How does a small protein grip a surface where oily side chains lie beside charged ones? Covering a hydrophobic group releases ordered water, while covering a charge is costly unless a partner replaces that water. This site, on a nuclear transport factor 2 family protein from Alphaproteobacteria, presents both kinds of group across its helices and loops.

The target sequence, possibly a single domain of the protein: MKNLELIQFAFNHLNSKEMHAISESFSPNFSFSTPRFKSLNFEQYCEYIDFVSSILEANVKQVSFSDRGVFTIKVSFNIVDNSSKYQKNLEAIGKVIIQDNLIQSLNITYKANQLDLKIIMKIAASIVNHFKNLGLNN

The starting binder, 90 residues long: QEPMSPEELARYFFDAAVDDMYELLIENENYEVPPKEYKELYKLLKKLKKYVSSKAKKKIKIIFSKIKEKLAEAGEDFDFDDDDDDFDDD

The predicted pose of the binder on its target:
């Protein structure tokens, strides 16, 4: 029960401030992965949250137990850009591992055929906005 | 976990986005893109090219070639920047 509540809180909020507020619920060895990038630590995951949160809302639709400490989550990501009146929904599967009451890992997967060019371009634009002036300081 | 610099982390995220674009546009011959979206993609990729890895730069170069081909096929007159070929190939 408390693991379910933690998973829903941690992964239904794309807000790095709220993630830092529960940082003690994450393992020092926490690892976040998607098909495209591997093994982000907690601080890097918060950076990821920061740039996707401007265009992406997450809703945890379902949490299932697979084994002790292993959870499968179904997540719906709603991508909204009000300036272009663009909206799209993407379904993803997350595998969450909890040990010693600490979140050890989150591995996200999704079907590639849900991606379209507009989604990818908006994600890339968010990265640019988040990391502005990256090359100016040497 | 080894800490990444902000530049290294941004590169990692940009490379992932370029990989997705490449899979969608180059490896999927059935994906149709309107000319307007190709023009927007070109402008975005010009901003990205200095932040990405050498591997991703090669993918962007291929994507640029596809954009130019598709816009020409559609009869679109678009001002491509001549310094698009200024990729560091290593």
């Amino acid at each position: 029960m408390k693991n379910l509540e933690l998973i829903q809180f941690a992964f239904n909020h794309l807000n790095s401030k709220e993630m830092h507020a529960i940082s003690e619920s994450f393992s020092p060895n926490f690892s976040f992965s998607t098909p495209r990038f591997k093994s982000l630590n907690f601080e890097q995951y918060c950076e990821y949250i920061d740039f996707v949160s401007s265009i992406l809302e997450a809703n945890v639709k379902q949490v299932s137990f697979s084994d002790r400490g292993v959870f499968t989550i179904k997540v719906s990501f709603n991508i909204v850009d009000n300036s272009s009146k663009y909206q799209k929904n993407l379904e993803a599967i997350g595998k969450v591992i909890i040990q010693d009451n600490l979140i050890q890992s989150l591995n996200i997967t999704y079907k590639a055929n849900q991606l379209d060019l507009k989604i990818i371009m908006k994600i890339a634009a968010s990265i640019v906005n988040h990391f502005k002036n990256l090359g100016l300081n040497n | 976990q080894e800490p990444m610099s902000p530049e290294e982390l941004a590169r990692y995220f940009f490379d992932a986005a370029v990989d997705d674009m490449y899979e969608l546009l180059i490896e999927n011959e059935n994906y149709e893109v309107p000319p307007k979206e190709y023009k927007e993609l070109y402008k975005l990729l010009k901003k990205l090219k200095k932040y990405v890895s050498s591997k991703a730069k090669k993918k962007i170069k291929i994507i640029f070639s596809k954009i130019k081909e598709k816009l020409a096929e559609a009869g679109e007159d678009f001002d491509f920047d001549d310094d698009d070929d200024d990729f560091d190939d290593d």

All structures and binding effects here are computed, and none is measured. The binder initially meets the target with its first two helices and the loop between them. Each candidate carries several binder mutations and is compared with the working design, the best so far, so an outcome belongs to the whole set.

Q: What does E7D+Y12A+F13I do to the starting design?

A: The set is predicted to be harmful. In the binder's first helix, Y12 lies against target F37 and L40 and hydrogen-bonds to the backbone of target K38; alanine keeps only F37. Neighboring I13 also gives up target L40, while D7 gains target F131. The missing tyrosine bond is one plausible cost.

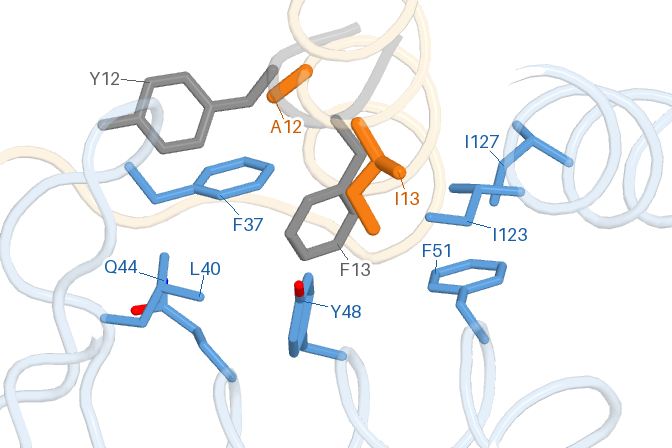
F13I and Y12A near target F37, L40, Y48 and F51, with old side chains gray, new ones orange and target residues blue. In every panel, a dashed line is a polar contact in that particular model; the text goes by what most predictions agree on, which may be fewer bonds.

Q: How does D20E+Y31R+L41F fare?

A: The modelled interface deteriorates sharply. Binder E20 preserves the salt bridge to target R36 but leaves L115. In the binder's loop, Y31 rests on target D116 and L117 and bonds to the L117 backbone; arginine trades all this for a backbone bond to L115. Binder F41 keeps leucine's partners. Losing the tyrosine's cover over a hydrophobic residue may matter.

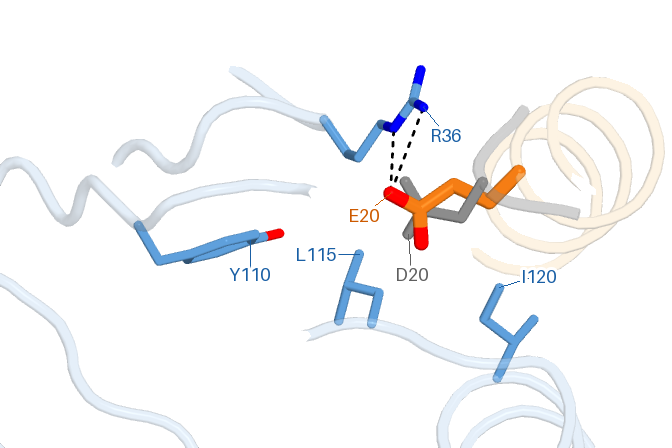
D20E with target R36, Y110, L115 and I120.

Q: What about Y12D+F13W+V33Y?

A: The calculation strongly disfavors it. Binder W13 reaches target E47 and F131 but loses L40, and binder D12 only grazes the loop that tyrosine held. Binder Y33 still meets target L117, yet Y31 loses its backbone bond there, possibly through crowding.

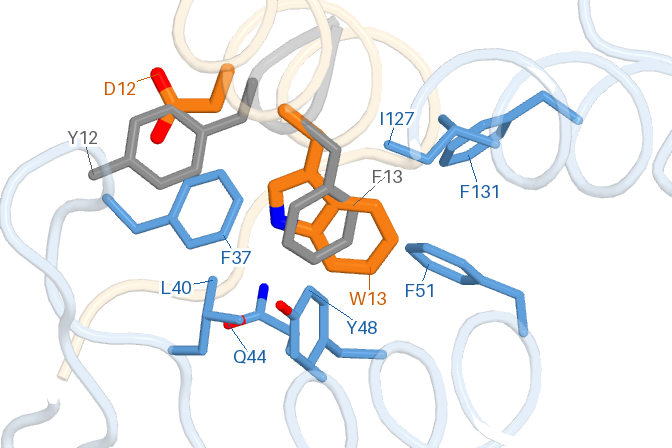
F13W and Y12D among target F37, L40, Y48, F51 and F131.

Q: Where does E7F+V33R+E40D lead?

A: It is predicted to weaken binding greatly. Binder F7 gains target F131 and N137, and position 40 remains marginal. Binder R33 stays against target L117, but Y31 again loses its bond, and binder F13 leaves target I127. The new aromatic contact apparently cannot offset these losses.

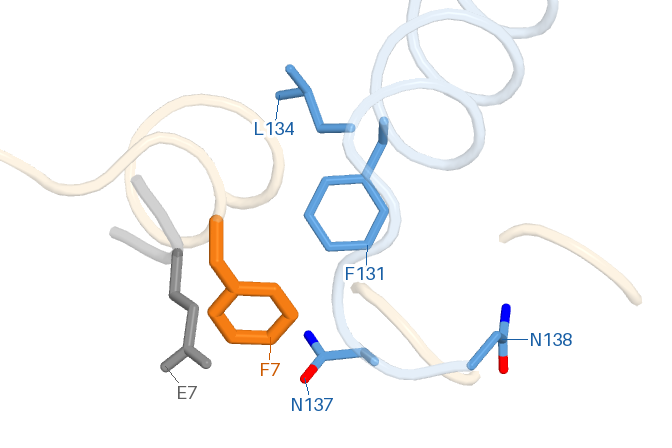
E7F beside target F131, L134 and N137.

Q: And F13Y+A16L+E37L?

A: This is predicted to be very harmful. The added hydroxyl of binder Y13 bonds to the backbone of target Q44, but the ring leaves F37 and L40. Binder L16 shifts from target R36 to F37, and binder L37 settles on target L117 and M121. A polar tip may sit poorly in the hydrophobic pocket around position 13.

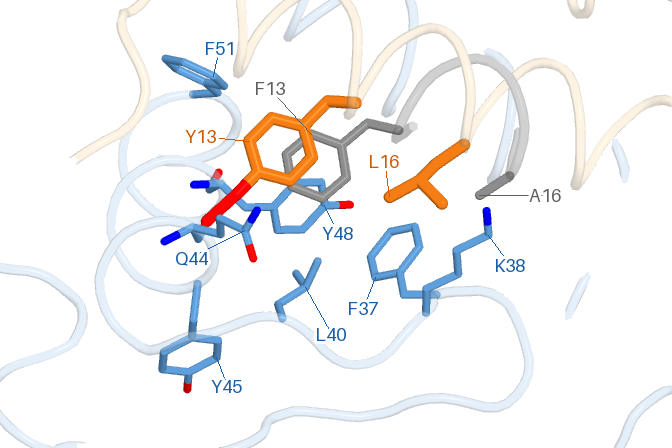
F13Y and A16L with target F37, L40, Q44, Y48 and F51.

Q: What happens with E7K+F13L+Y51L?

A: The modelled interface improves, and this becomes the working design. Binder L13 keeps target F37, Y48, F51 and I127, giving up L40. Binder L9 and A10 now reach target F51, and binder P6 reaches target E47, suggesting that a smaller residue lets the first helix seat differently. Binder K7 and L51 only brush the target, though their contribution cannot be excluded.

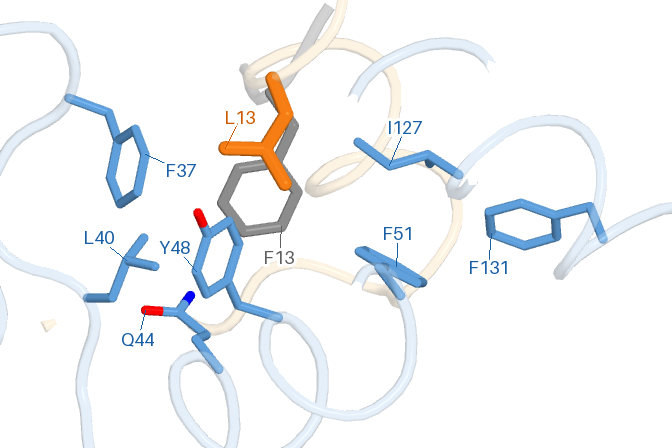
F13L among target F37, Y48, F51 and I127.

Q: With those mutations in place, what does L9Q+D20W+V33M do?

A: Predicted binding weakens considerably. Binder L9 lies against target L40, Q44, E47 and F51, whereas polar glutamine hardly engages. Binder W20 touches target R36, F37 and I120 but cannot form a salt bridge, and M33 stays on target L117. Binder L13 also loses target Y48, so the first helix may be less well seated.

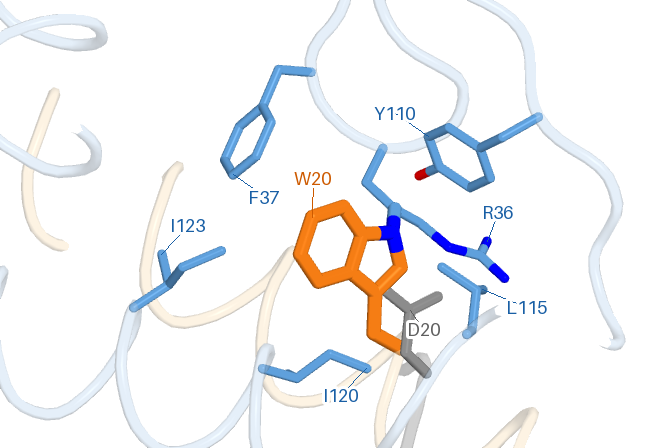
D20W near target R36, F37, L115 and I120.

Q: How does L13F+M21W+L41A compare?

A: It is disfavored by the calculation. Restoring binder F13 adds target L40 and F131, but binder L9 and A10 leave target F51, consistent with the ring changing how the helix sits. Binder W21 spreads onto target L117 and A124, while A41 in the second helix loses target M121. Broader contact at one position need not help the whole.

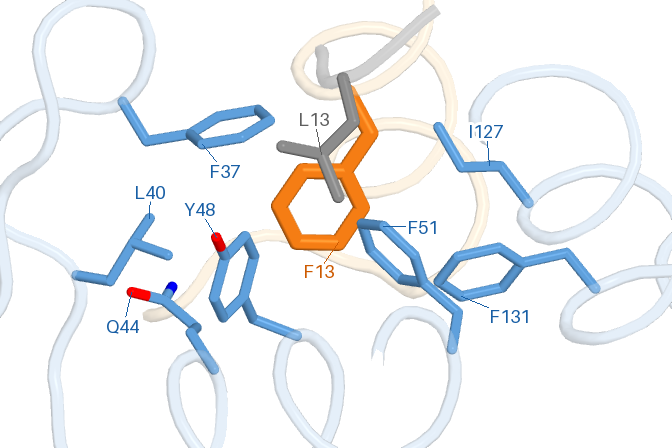
L13F with target F37, L40, Y48, F51 and F131.

Q: What is the effect of L13I+D20T+E23K?

A: It is predicted to be harmless but no better, so the working design stays. Binder I13 keeps target Y48, F51 and I127 but loses F37. Binder T20 and K23 abandon the salt bridges to target R36, while binder A16 gains R36 and Y12 regains target L40. Those bridges appear dispensable in this combination.

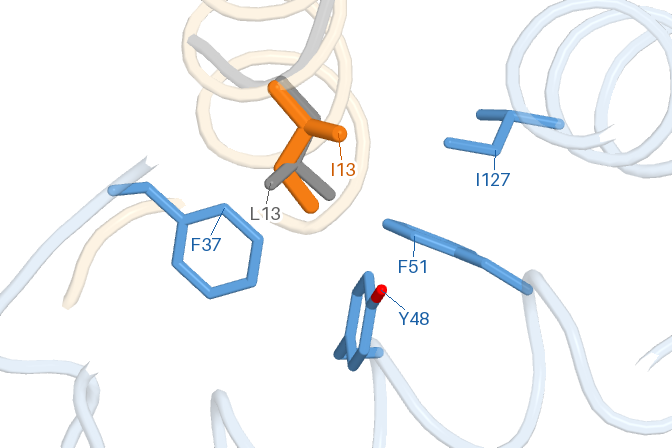
L13I with target F37, Y48, F51 and I127.

Q: In the second helix, what comes of E37Y+L44F+L51I?

A: The modelled interface deteriorates badly. Binder F44 adds target A124 to M121 and A125, but binder Y37 gives up target K118, and binder I51 has no lasting contact. Binder L25 and V33 both leave target L117, so the extra bulk may disturb packing around that leucine.

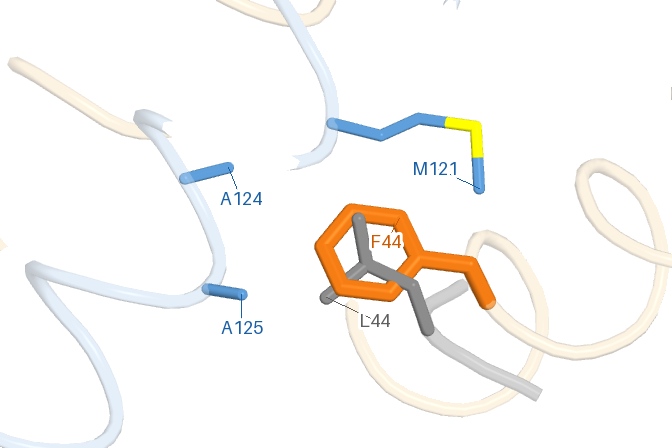
L44F against target M121, A124 and A125.

Q: What about D20F+Y31K+E40W?

A: The combination is predicted to weaken binding. Binder F20 keeps aspartate's neighbors without its salt bridge. Binder W40 exchanges a bridge to target K118 for packing on M121 and K122. Binder K31 loses both the backbone bond and the packing at target L117. Any of these losses could contribute.

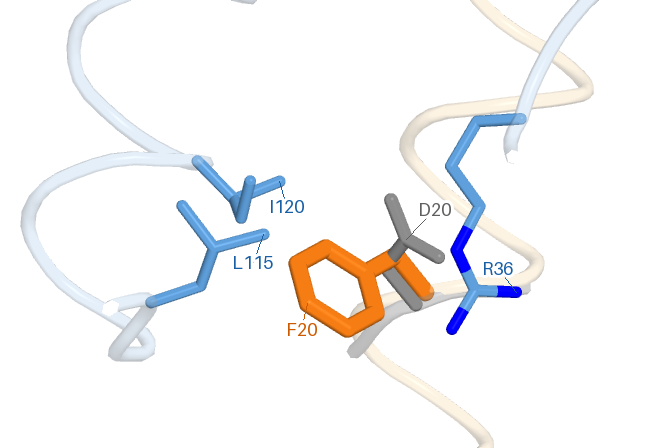
D20F beside target R36, L115 and I120.

Q: How does L24I+E37M+L44F turn out?

A: The calculation disfavors it. Binder I24 retains target L117 but loses D116, and binder M37 touches target L117 and K118 without offering a complementary charge. Binder F44 again gains target A124, while binder L41 leaves target L117. Both candidates with this phenylalanine lose packing on L117, which hints at crowding.

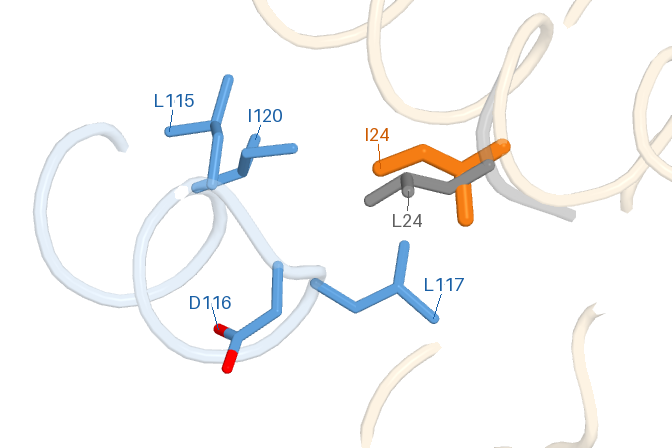
L24I near target L115, D116, L117 and I120.

Q: What follows from A16N+D20E+E37D?

A: The set is predicted to strengthen binding and becomes the working design. Where binder A16 only grazed target R36, asparagine bonds to its backbone. Binder E20 keeps the R36 salt bridge, though it leaves target L115 and I120. Binder D37 now forms a bridge to target K118, and binder E40 gains target M121 and a bridge to K122. Better polar pairing is a plausible cause, but D20E also appeared in a strongly disfavored candidate, and no mutation is isolated.

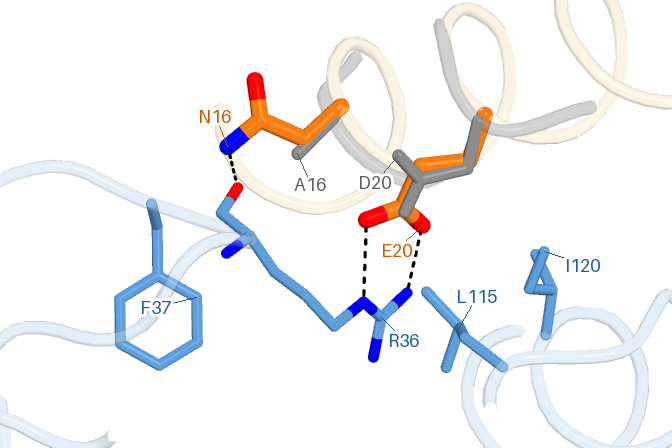
D20E and A16N with target R36, F37, L115 and I120.

Q: From this design, what does E2A+L9Q+F14A do?

A: It is predicted to be severely harmful, and no reliable bound arrangement emerges. In the working design, binder E2 is peripheral, L9 covers target Q44 and F51, and F14 covers target A124, I127 and V128. Removing this hydrophobic cover probably matters, although there are no trustworthy new contacts to inspect.

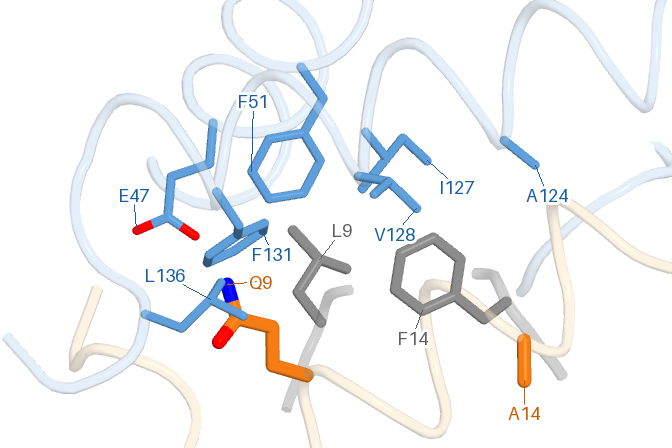
L9Q and F14A, laid onto the earlier design's pose, near target F51, A124, I127 and V128.

Q: And Y12E+F14E+L25F?

A: The modelled interface deteriorates greatly. Binder E12 keeps target F37 but loses the backbone bond to K38. Binder E14 retains only target I127, putting a charge against a hydrophobic surface, which is likely costly. Binder F25 loses leucine's contact with target L117.

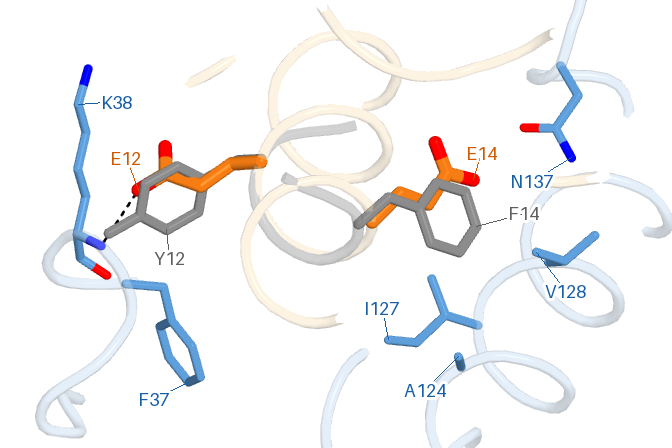
F14E and Y12E with target F37, K38, A124, I127 and V128.

Q: What does A10S+L13K+E20R bring?

A: The calculation heavily disfavors it and cannot place the binder with confidence. Binder A10 normally faces target F51 and F131, and L13 occupies the aromatic pocket. Hydroxyl and ammonium groups would presumably be poorly solvated there, while binder R20 would face a like charge in target R36.

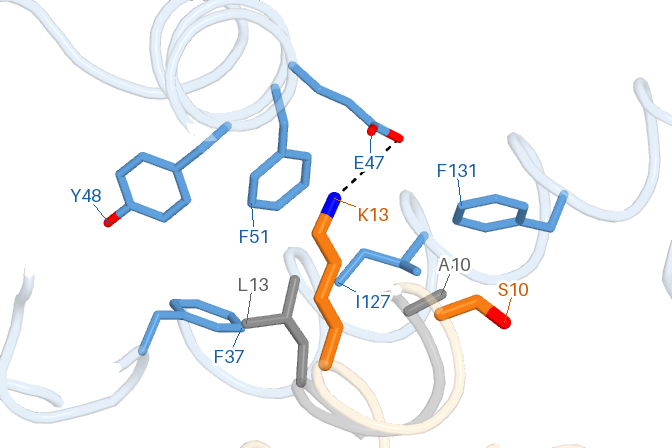
L13K and A10S near target F37, Y48, F51 and F131.

Q: How does L9D+L13D+D37Q fare?

A: Predicted binding is far weaker, again without a dependable structure. Aspartates replace the binder leucines that cover target F51, and neutral Q37 cannot keep the salt bridge to target K118. The cost of burying carboxylates is a likely explanation.

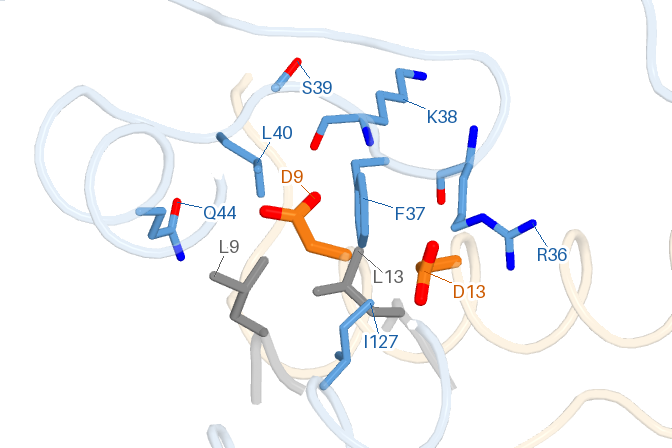
L13D and L9D near target F37, L40, Q44 and I127.

The best design overall carries E7K+F13L+Y51L and A16N+D20E+E37D. The calculation favors it strongly over the start, and its interface is confidently modelled.

Its sequence: QEPMSPKELARYLFDNAVDEMYELLIENENYEVPPKDYKELYKLLKKLKKLVSSKAKKKIKIIFSKIKEKLAEAGEDFDFDDDDDDFDDD

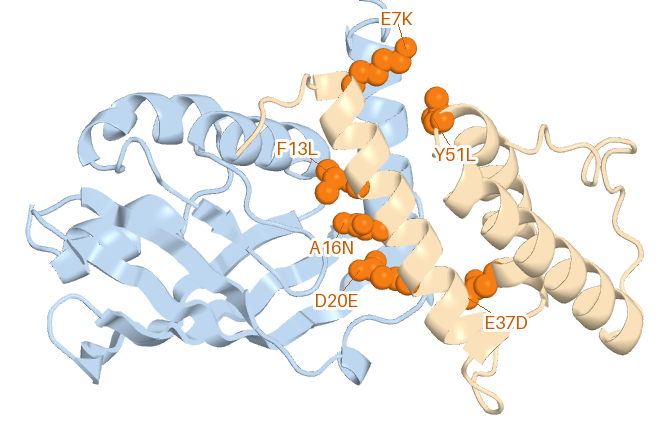
The final complex, with the target pale blue, the binder pale orange and side chains that differ from the start as orange spheres.

What, then, does this target want? The predictions favor a hydrophobic face on the binder's first helix: L9 and small A10 against target F51, L13 among target F37, Y48, F51 and I127, and F14 over target A124, I127 and V128. Isoleucine at binder position 13 is tolerated in one combination, while candidates introducing aromatic or charged residues there are disfavored.

A second hydrophobic patch, around target L117 and M121, is covered by binder M21, L24, L25, V33, L41 and L44. Candidates that enlarge these side chains all fare worse in the calculation. So do those replacing binder Y12 or Y31, which combine packing with backbone bonds to target K38 and L117.

At the edges, the predictions favor matched polar groups: binder N16 and E20 at target R36, and binder D37 and E40 at target K118 and K122, although the R36 salt bridge is not always needed. Since the mutations come in sets, each preference is an inference, but the pattern argues against burying charges, removing the tyrosines and adding bulk merely to gain contact.